User: How does this minibinder sit on its target, a pullulanase from Bacillales?

Target sequence: MEITGHLIEEIIDPTGILEGQRYEFLLDIEVPEDDELYSEDGLSLRVLFYKDEKGSKILNYHFFFSDEKALDFALDEEEEKMVESYCRMNLPA

Starting design: QDFSSLAYYLRKNPDEAREFWKKLRKRLGKKEVRRVKREILRVIKKKGWDAEYFAELFFKVLEEVQ

In silico complex, binder last:
């Protein structure tokens, strides 16, 4: 599994009720053609990413194809660490 | 500003919505939150509006209370 690109958007809470900063990442994912998740149209991962003064973490994520149907697949431990590191490195300055 | 975006975000992320409503109840009190929700549901039911209007009306009232 490789991450080949991304889009990012900050979630703004005008009420000030939610603490910390939240970002939605849309990750472009490439998997081998023999993988269950392989699709000719491409695979994406939507990640909700959280950050505060103490650290950062993934809050949730969902795989989807270009037709935007959510997929019931999970990241394994190594994949989750890769995704978390990628999102952390690509936060805005 | 981005109240519609916040409403959409909370709808798509149930755990975040639970935290938001919990903190809102602490700030305003259970009685006020219940009253506001009841009034907005009455308006939606009477007007035949969908859930999109619930979120906008709720954040409008929240803004006025602050």
């Amino acid at each position: 599994m490789e991450i080949t690109g991304h889009l990012i958007e900050e979630i703004i809470d005008p009420t000030g009720i939610l603490e910390g900063q939240r970002y939605e990442f849309l990750l472009d994912i490439e998997v081998p053609e023999d993988d269950e998740l392989y699709s000719e149209d491409g695979l994406s991962l939507r990640v909700l990413f959280y950050k505060d003064e103490k650290g950062s973490k993934i809050l949730n994520y969902h795989f989807f194809f270009s037709d935007e149907k959510a997929l019931d697949f999970a990241l394994d431990e190594e994949e989750e660490k890769m995704v978390e590191s990628y999102c952390r490195m690509n936060l805005p300055a | 500003q981005d109240f519609s975006s916040l409403a959409y975000y909370l709808r798509k992320n149930p755990d975040e919505a639970r935290e938001f409503w919990k903190k809102l109840r602490k700030r305003l009190g259970k009685k006020e939150v219940r009253r506001v929700k009841r009034e907005i549901l009455r308006v939606i039911k009477k007007k035949g509006w969908d859930a999109e209007y619930f979120a906008e009306l709720f954040f409008k009232v929240l803004e006025e209370v602050q």

Advisor: The binder's F3, L6, F20, K23, L24, R27, F59 and L62 gather around a target loop, from D13 to L18. Nearby, binder Y9, N13 and E16 reach the target's strands. All structures and outcomes here are computed, and none of these binders has been made or assayed.

User: Each trial is compared with the parent sequence, the best design so far. What does D2W do?

Advisor: The model rates it less likely to bind. D2, in the binder's opening loop, only grazes target I12 and P14. With tryptophan there the binder cannot be placed reliably, which such faint contacts do not explain.

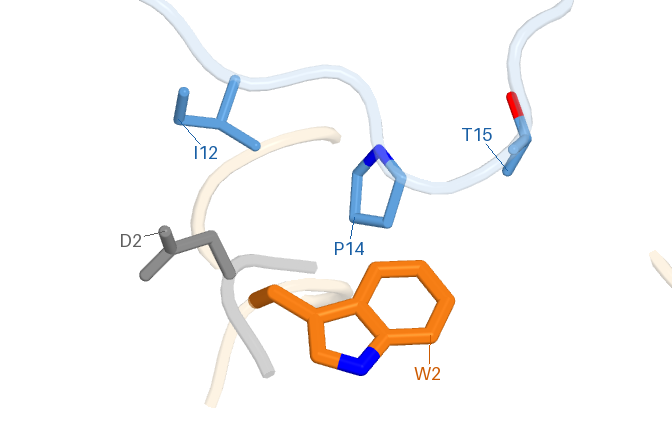
D2W near target I12, P14 and T15, with the old side chain gray, the new one orange and target residues blue. These views use one predicted model apiece and draw its polar contacts as dashes; only those that persist from model to model count as bonds in the text.

User: And V33A, in helix 3?

Advisor: The predicted chance of binding is about the same, so the parent sequence stays. Neither valine nor alanine keeps contact with the target, although binder E16 gains a contact with target L59.

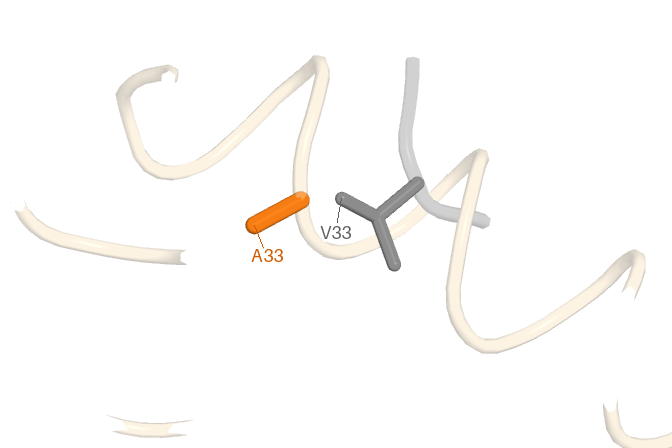
V33A, with no target residue close enough to show.

User: What about L6N+Y9V+K23N, across helices 1 and 2?

Advisor: This variant is less likely to bind, by the model, and its placement is uncertain. In the parent sequence, L6 rests against target D13 and P14, Y9 against I11, R22 and L48, and K23 against I17. Lost nonpolar surface may be the cause, but the trial cannot single out an edit.

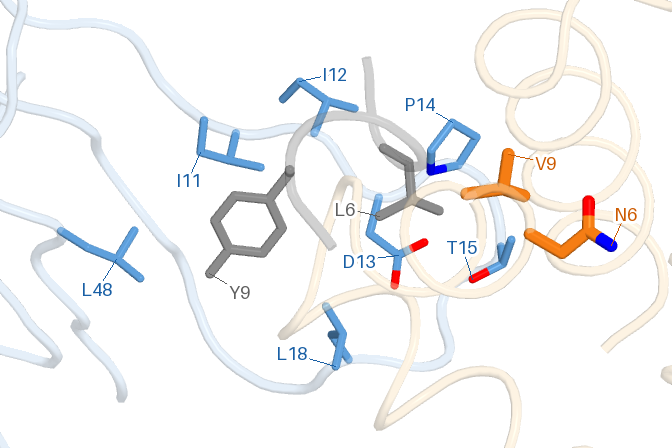
Y9V and L6N overlaid on the parent pose, near target I11, D13, P14 and L48.

User: How does Y9D fare alone?

Advisor: Binding becomes less likely in the model, with no dependable pose. A short, charged aspartate probably cannot replace the ring lying against target I11 and L48, even with the target's positive R22 nearby.

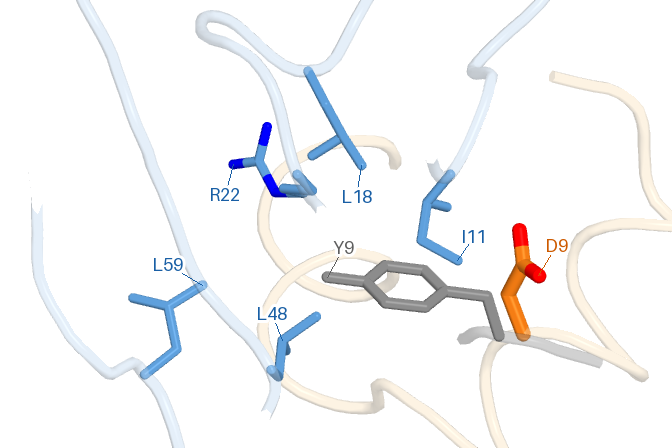
Y9D overlaid on the parent pose, near target I11, R22 and L48.

User: What happens with Y9I+N13I+K23M?

Advisor: It is predicted less likely to bind, and its position is unresolved. Isoleucine's side chain cannot make the hydrogen bond from binder loop residue N13 to target N60. Losing the Y9 ring or changing the side chain beside target I17 may also matter.

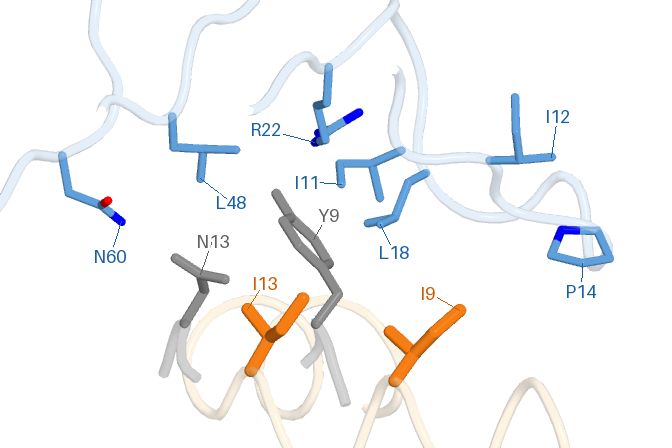
Y9I and N13I overlaid on the parent pose, near target I11, L48 and N60.

User: And D2S+L6K+L62S?

Advisor: By the model, this design is less likely to bind. Besides changing D2, it replaces the leucines touching target D13, P14 and T15 with polar residues. That plausibly weakens packing around the loop, though there is no reliable pose to confirm it.

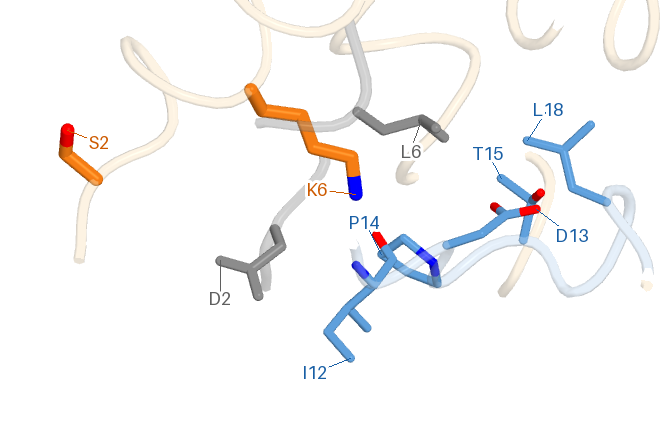
L6K and D2S overlaid on the parent pose, near target I12, D13 and P14.

User: What does E16D+F20L+L62I do?

Advisor: It lowers the predicted likelihood of binding and leaves the placement unclear. In helix 2 of the parent sequence, E16 forms a salt bridge with target R22, and F20 lies against I17 and L18. L62, in helix 4, meets target T15. Each edit preserves charge or hydrophobicity, so reach and shape may matter.

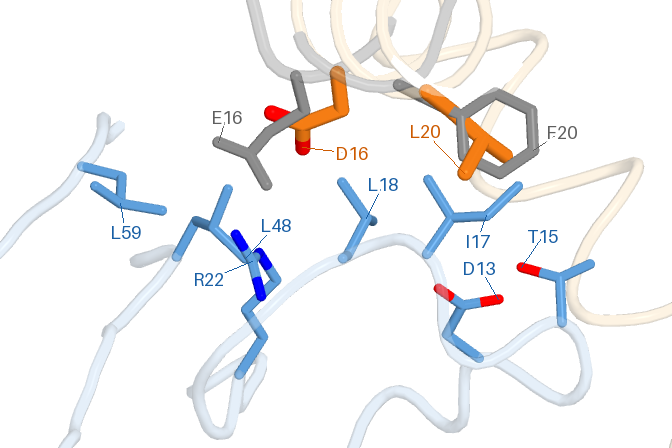
F20L and E16D overlaid on the parent pose, near target I17, L18 and R22.

User: How about L6T by itself?

Advisor: The model judges it less likely to bind and finds no convincing arrangement. Threonine is shorter and more polar than leucine, so it probably covers target D13 and P14 less well. That reading also fits the variants carrying asparagine or lysine here.

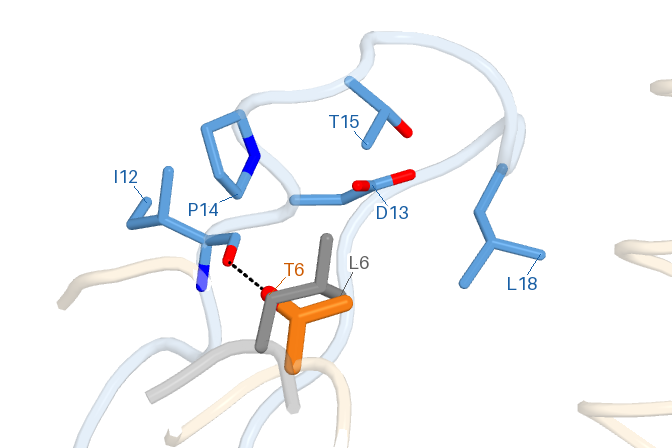
L6T near target D13, P14 and T15.

User: And Q1F, at the binder's tip?

Advisor: This edit makes binding less likely, by the model. Q1 merely brushes target P14, and the phenylalanine variant has no trustworthy placement. The contacts offer no clear reason.

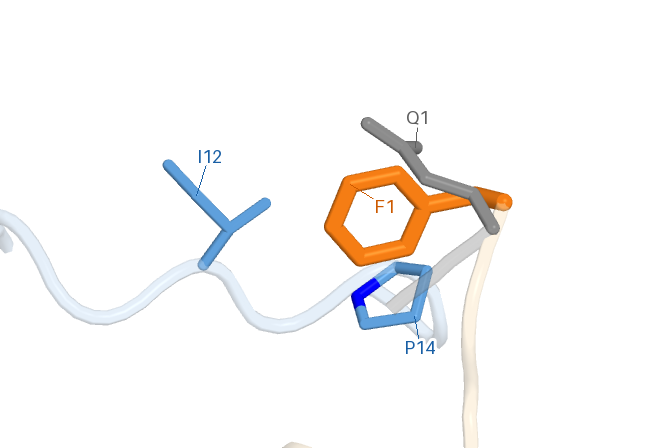
Q1F near target I12 and P14.

User: What comes of F20I+L24K+R27G, all in helix 2?

Advisor: The prediction is a design less likely to bind, with no settled pose. All three original residues touch target I17, and F20 also meets L18. Removing a ring, adding a charge and deleting a side chain may dismantle that hydrophobic cover, and glycine can also loosen a helix.

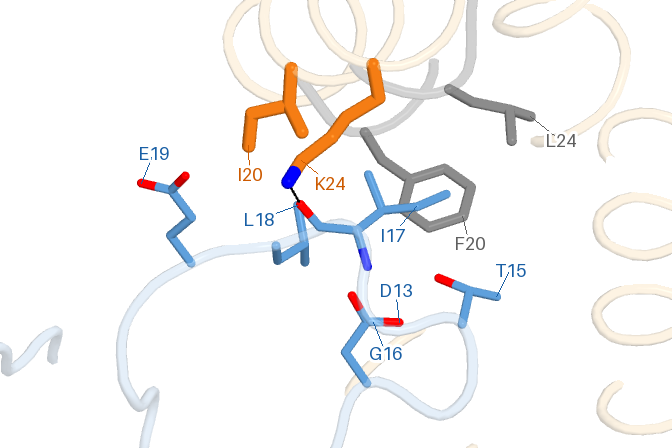
F20I and L24K near target I17 and L18.

User: And D2F+Y9V+F20W?

Advisor: It comes out less likely to bind in the model, which cannot position it with confidence. Valine offers target I11, R22 and L48 less surface than tyrosine, while tryptophan may crowd I17 and L18. Neither effect can be separated from that of D2F.

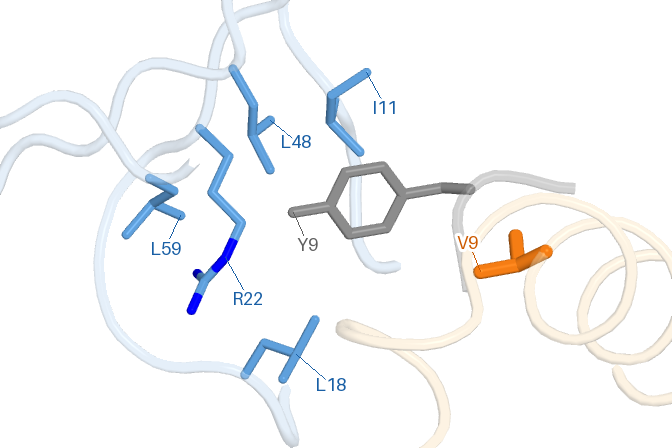
Y9V overlaid on the parent pose, near target I11, R22 and L48.

User: What about I44F+F54I+F59E, in helices 3 and 4?

Advisor: This design is far more likely to bind, by the model, and becomes the parent sequence. Positions 44 and 54 have no lasting target contact before or after, and F59E gives up a contact with target T15.

Elsewhere, binder Q1 settles against target P14 and hydrogen-bonds to its backbone, while S5 bonds to the backbone of I12. Binder F3 leaves target T15, and E16 loses its packing and salt bridge with R22. The edits may reseat the binder by changing how its helices fit together, but none can be credited alone.

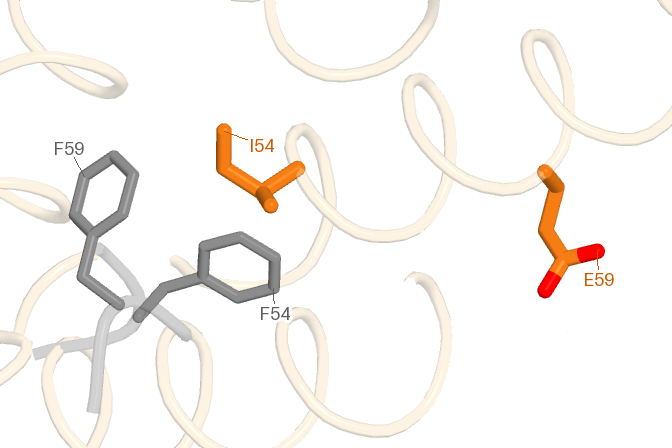
F59E and F54I, with the old binder overlaid on the new pose and no target residue close enough to show.

User: What does V33A do in this parent sequence?

Advisor: Here it makes predicted binding more likely, and it is carried forward. Position 33 still has no consistent target contact, and binder L28 loses its hold on target I17, so the contacts do not explain the gain. Since the same edit is neutral in the starting design, its effect seems to depend on the surrounding sequence.

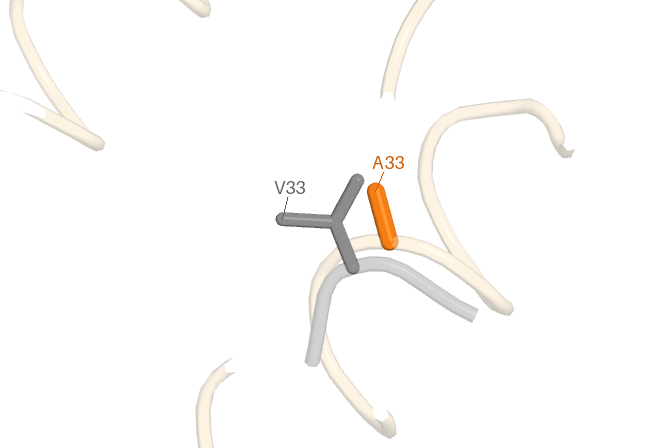
V33A, with no target residue near enough to draw.

User: And E16F?

Advisor: The model finds it far less likely to bind, so the parent sequence stays. E16 now touches target L48 and hydrogen-bonds to N60. Phenylalanine touches target L18, R22 and L48 but cannot make that bond. Binder L28 regains target I17, while L6 loses D13 and Y9 loses L18. The ring apparently costs a polar anchor and disturbs neighbouring packing.

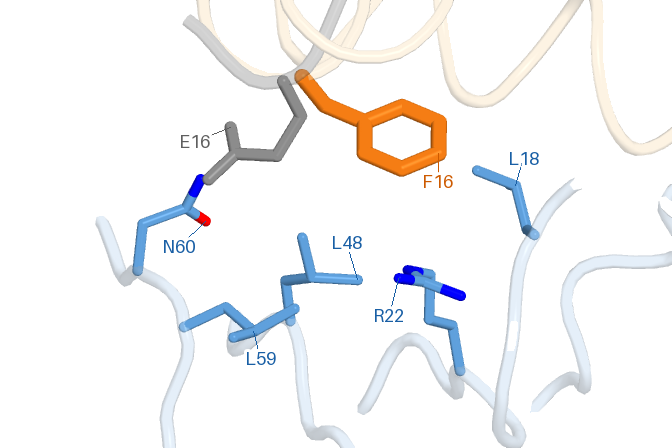
E16F near target L18, R22, L48 and N60.

User: How does F3K fare?

Advisor: Its modelled likelihood of binding drops sharply. F3, in the opening loop, lies against target P14, and with lysine no reliable pose emerges. Aromatic rings pair well with proline, and a flexible, charged chain is probably a poor substitute.

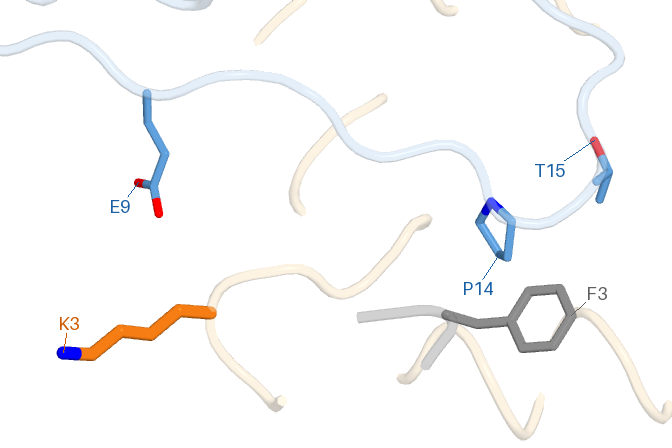
F3K overlaid on the parent pose, near target E9, P14 and T15.

User: What about S5K+L28Y+E56K?

Advisor: Binding is far less likely, by the model. In helix 1, K5 still touches target I12 but trades serine's hydrogen bond to that backbone for a salt bridge with target E9. In helix 2, where L28 only skims target I17, Y28 presses against it and bonds to the backbone of T15. Position 56, in helix 4, stays off the interface.

Binder L24 also gains target T15, but E16 loses both L48 and N60. The new contacts seem not to repay those lost, though no single edit can be blamed.

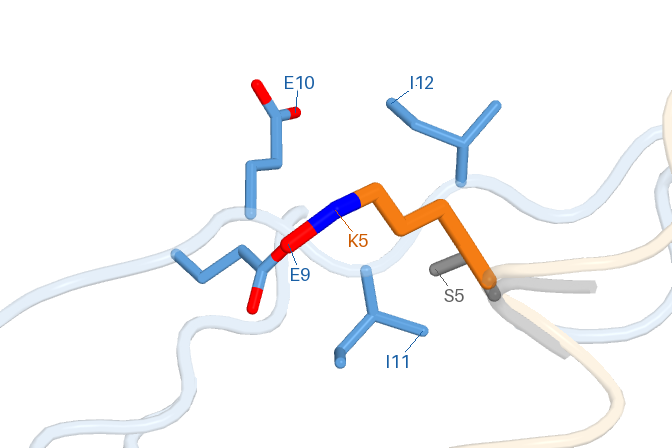
S5K near target E9 and I12.

User: Which design is best overall?

Advisor: The one carrying V33A+I44F+F54I+F59E, which the model rates far more likely to bind than the start.

Its sequence: QDFSSLAYYLRKNPDEAREFWKKLRKRLGKKEARRVKREILRVFKKKGWDAEYIAELFEKVLEEVQ

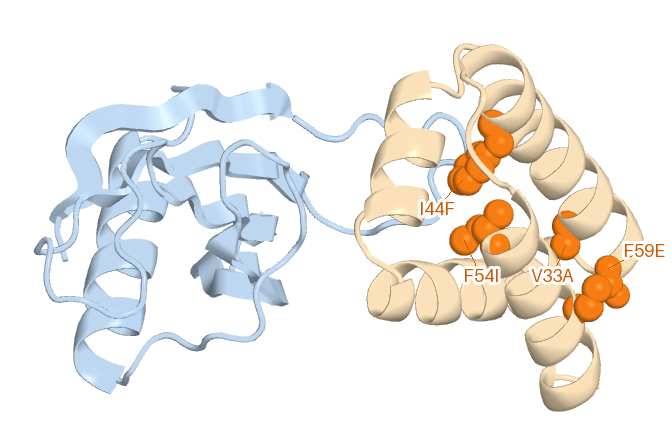
The final complex, with the target pale blue, the binder pale orange and side chains that differ from the start as orange spheres.

User: What does this target want from a binder?

Advisor: The predictions favor nonpolar cover for the target loop: an aromatic F3 and a leucine at position 6 against P14, F20 against I17 and L18, the long chains of K23 and R27 beside I17, and V36 against T15. Binder Y9 links loop and strands, touching target I11, L18 and L48 and hydrogen-bonding to R22.

Around that patch they favor hydrogen-bonding side chains: binder S5 to the target's I12 backbone, Y8 to E24, and N13 and E16 to N60. Positions outside the interface can matter too, depending on the rest of the sequence.

The predictions disfavor polar replacements for F3 or L6, losing the Y9 ring, bulky aromatics at positions 1 and 2, and trading the hydrogen bond of E16 for extra hydrophobic contact.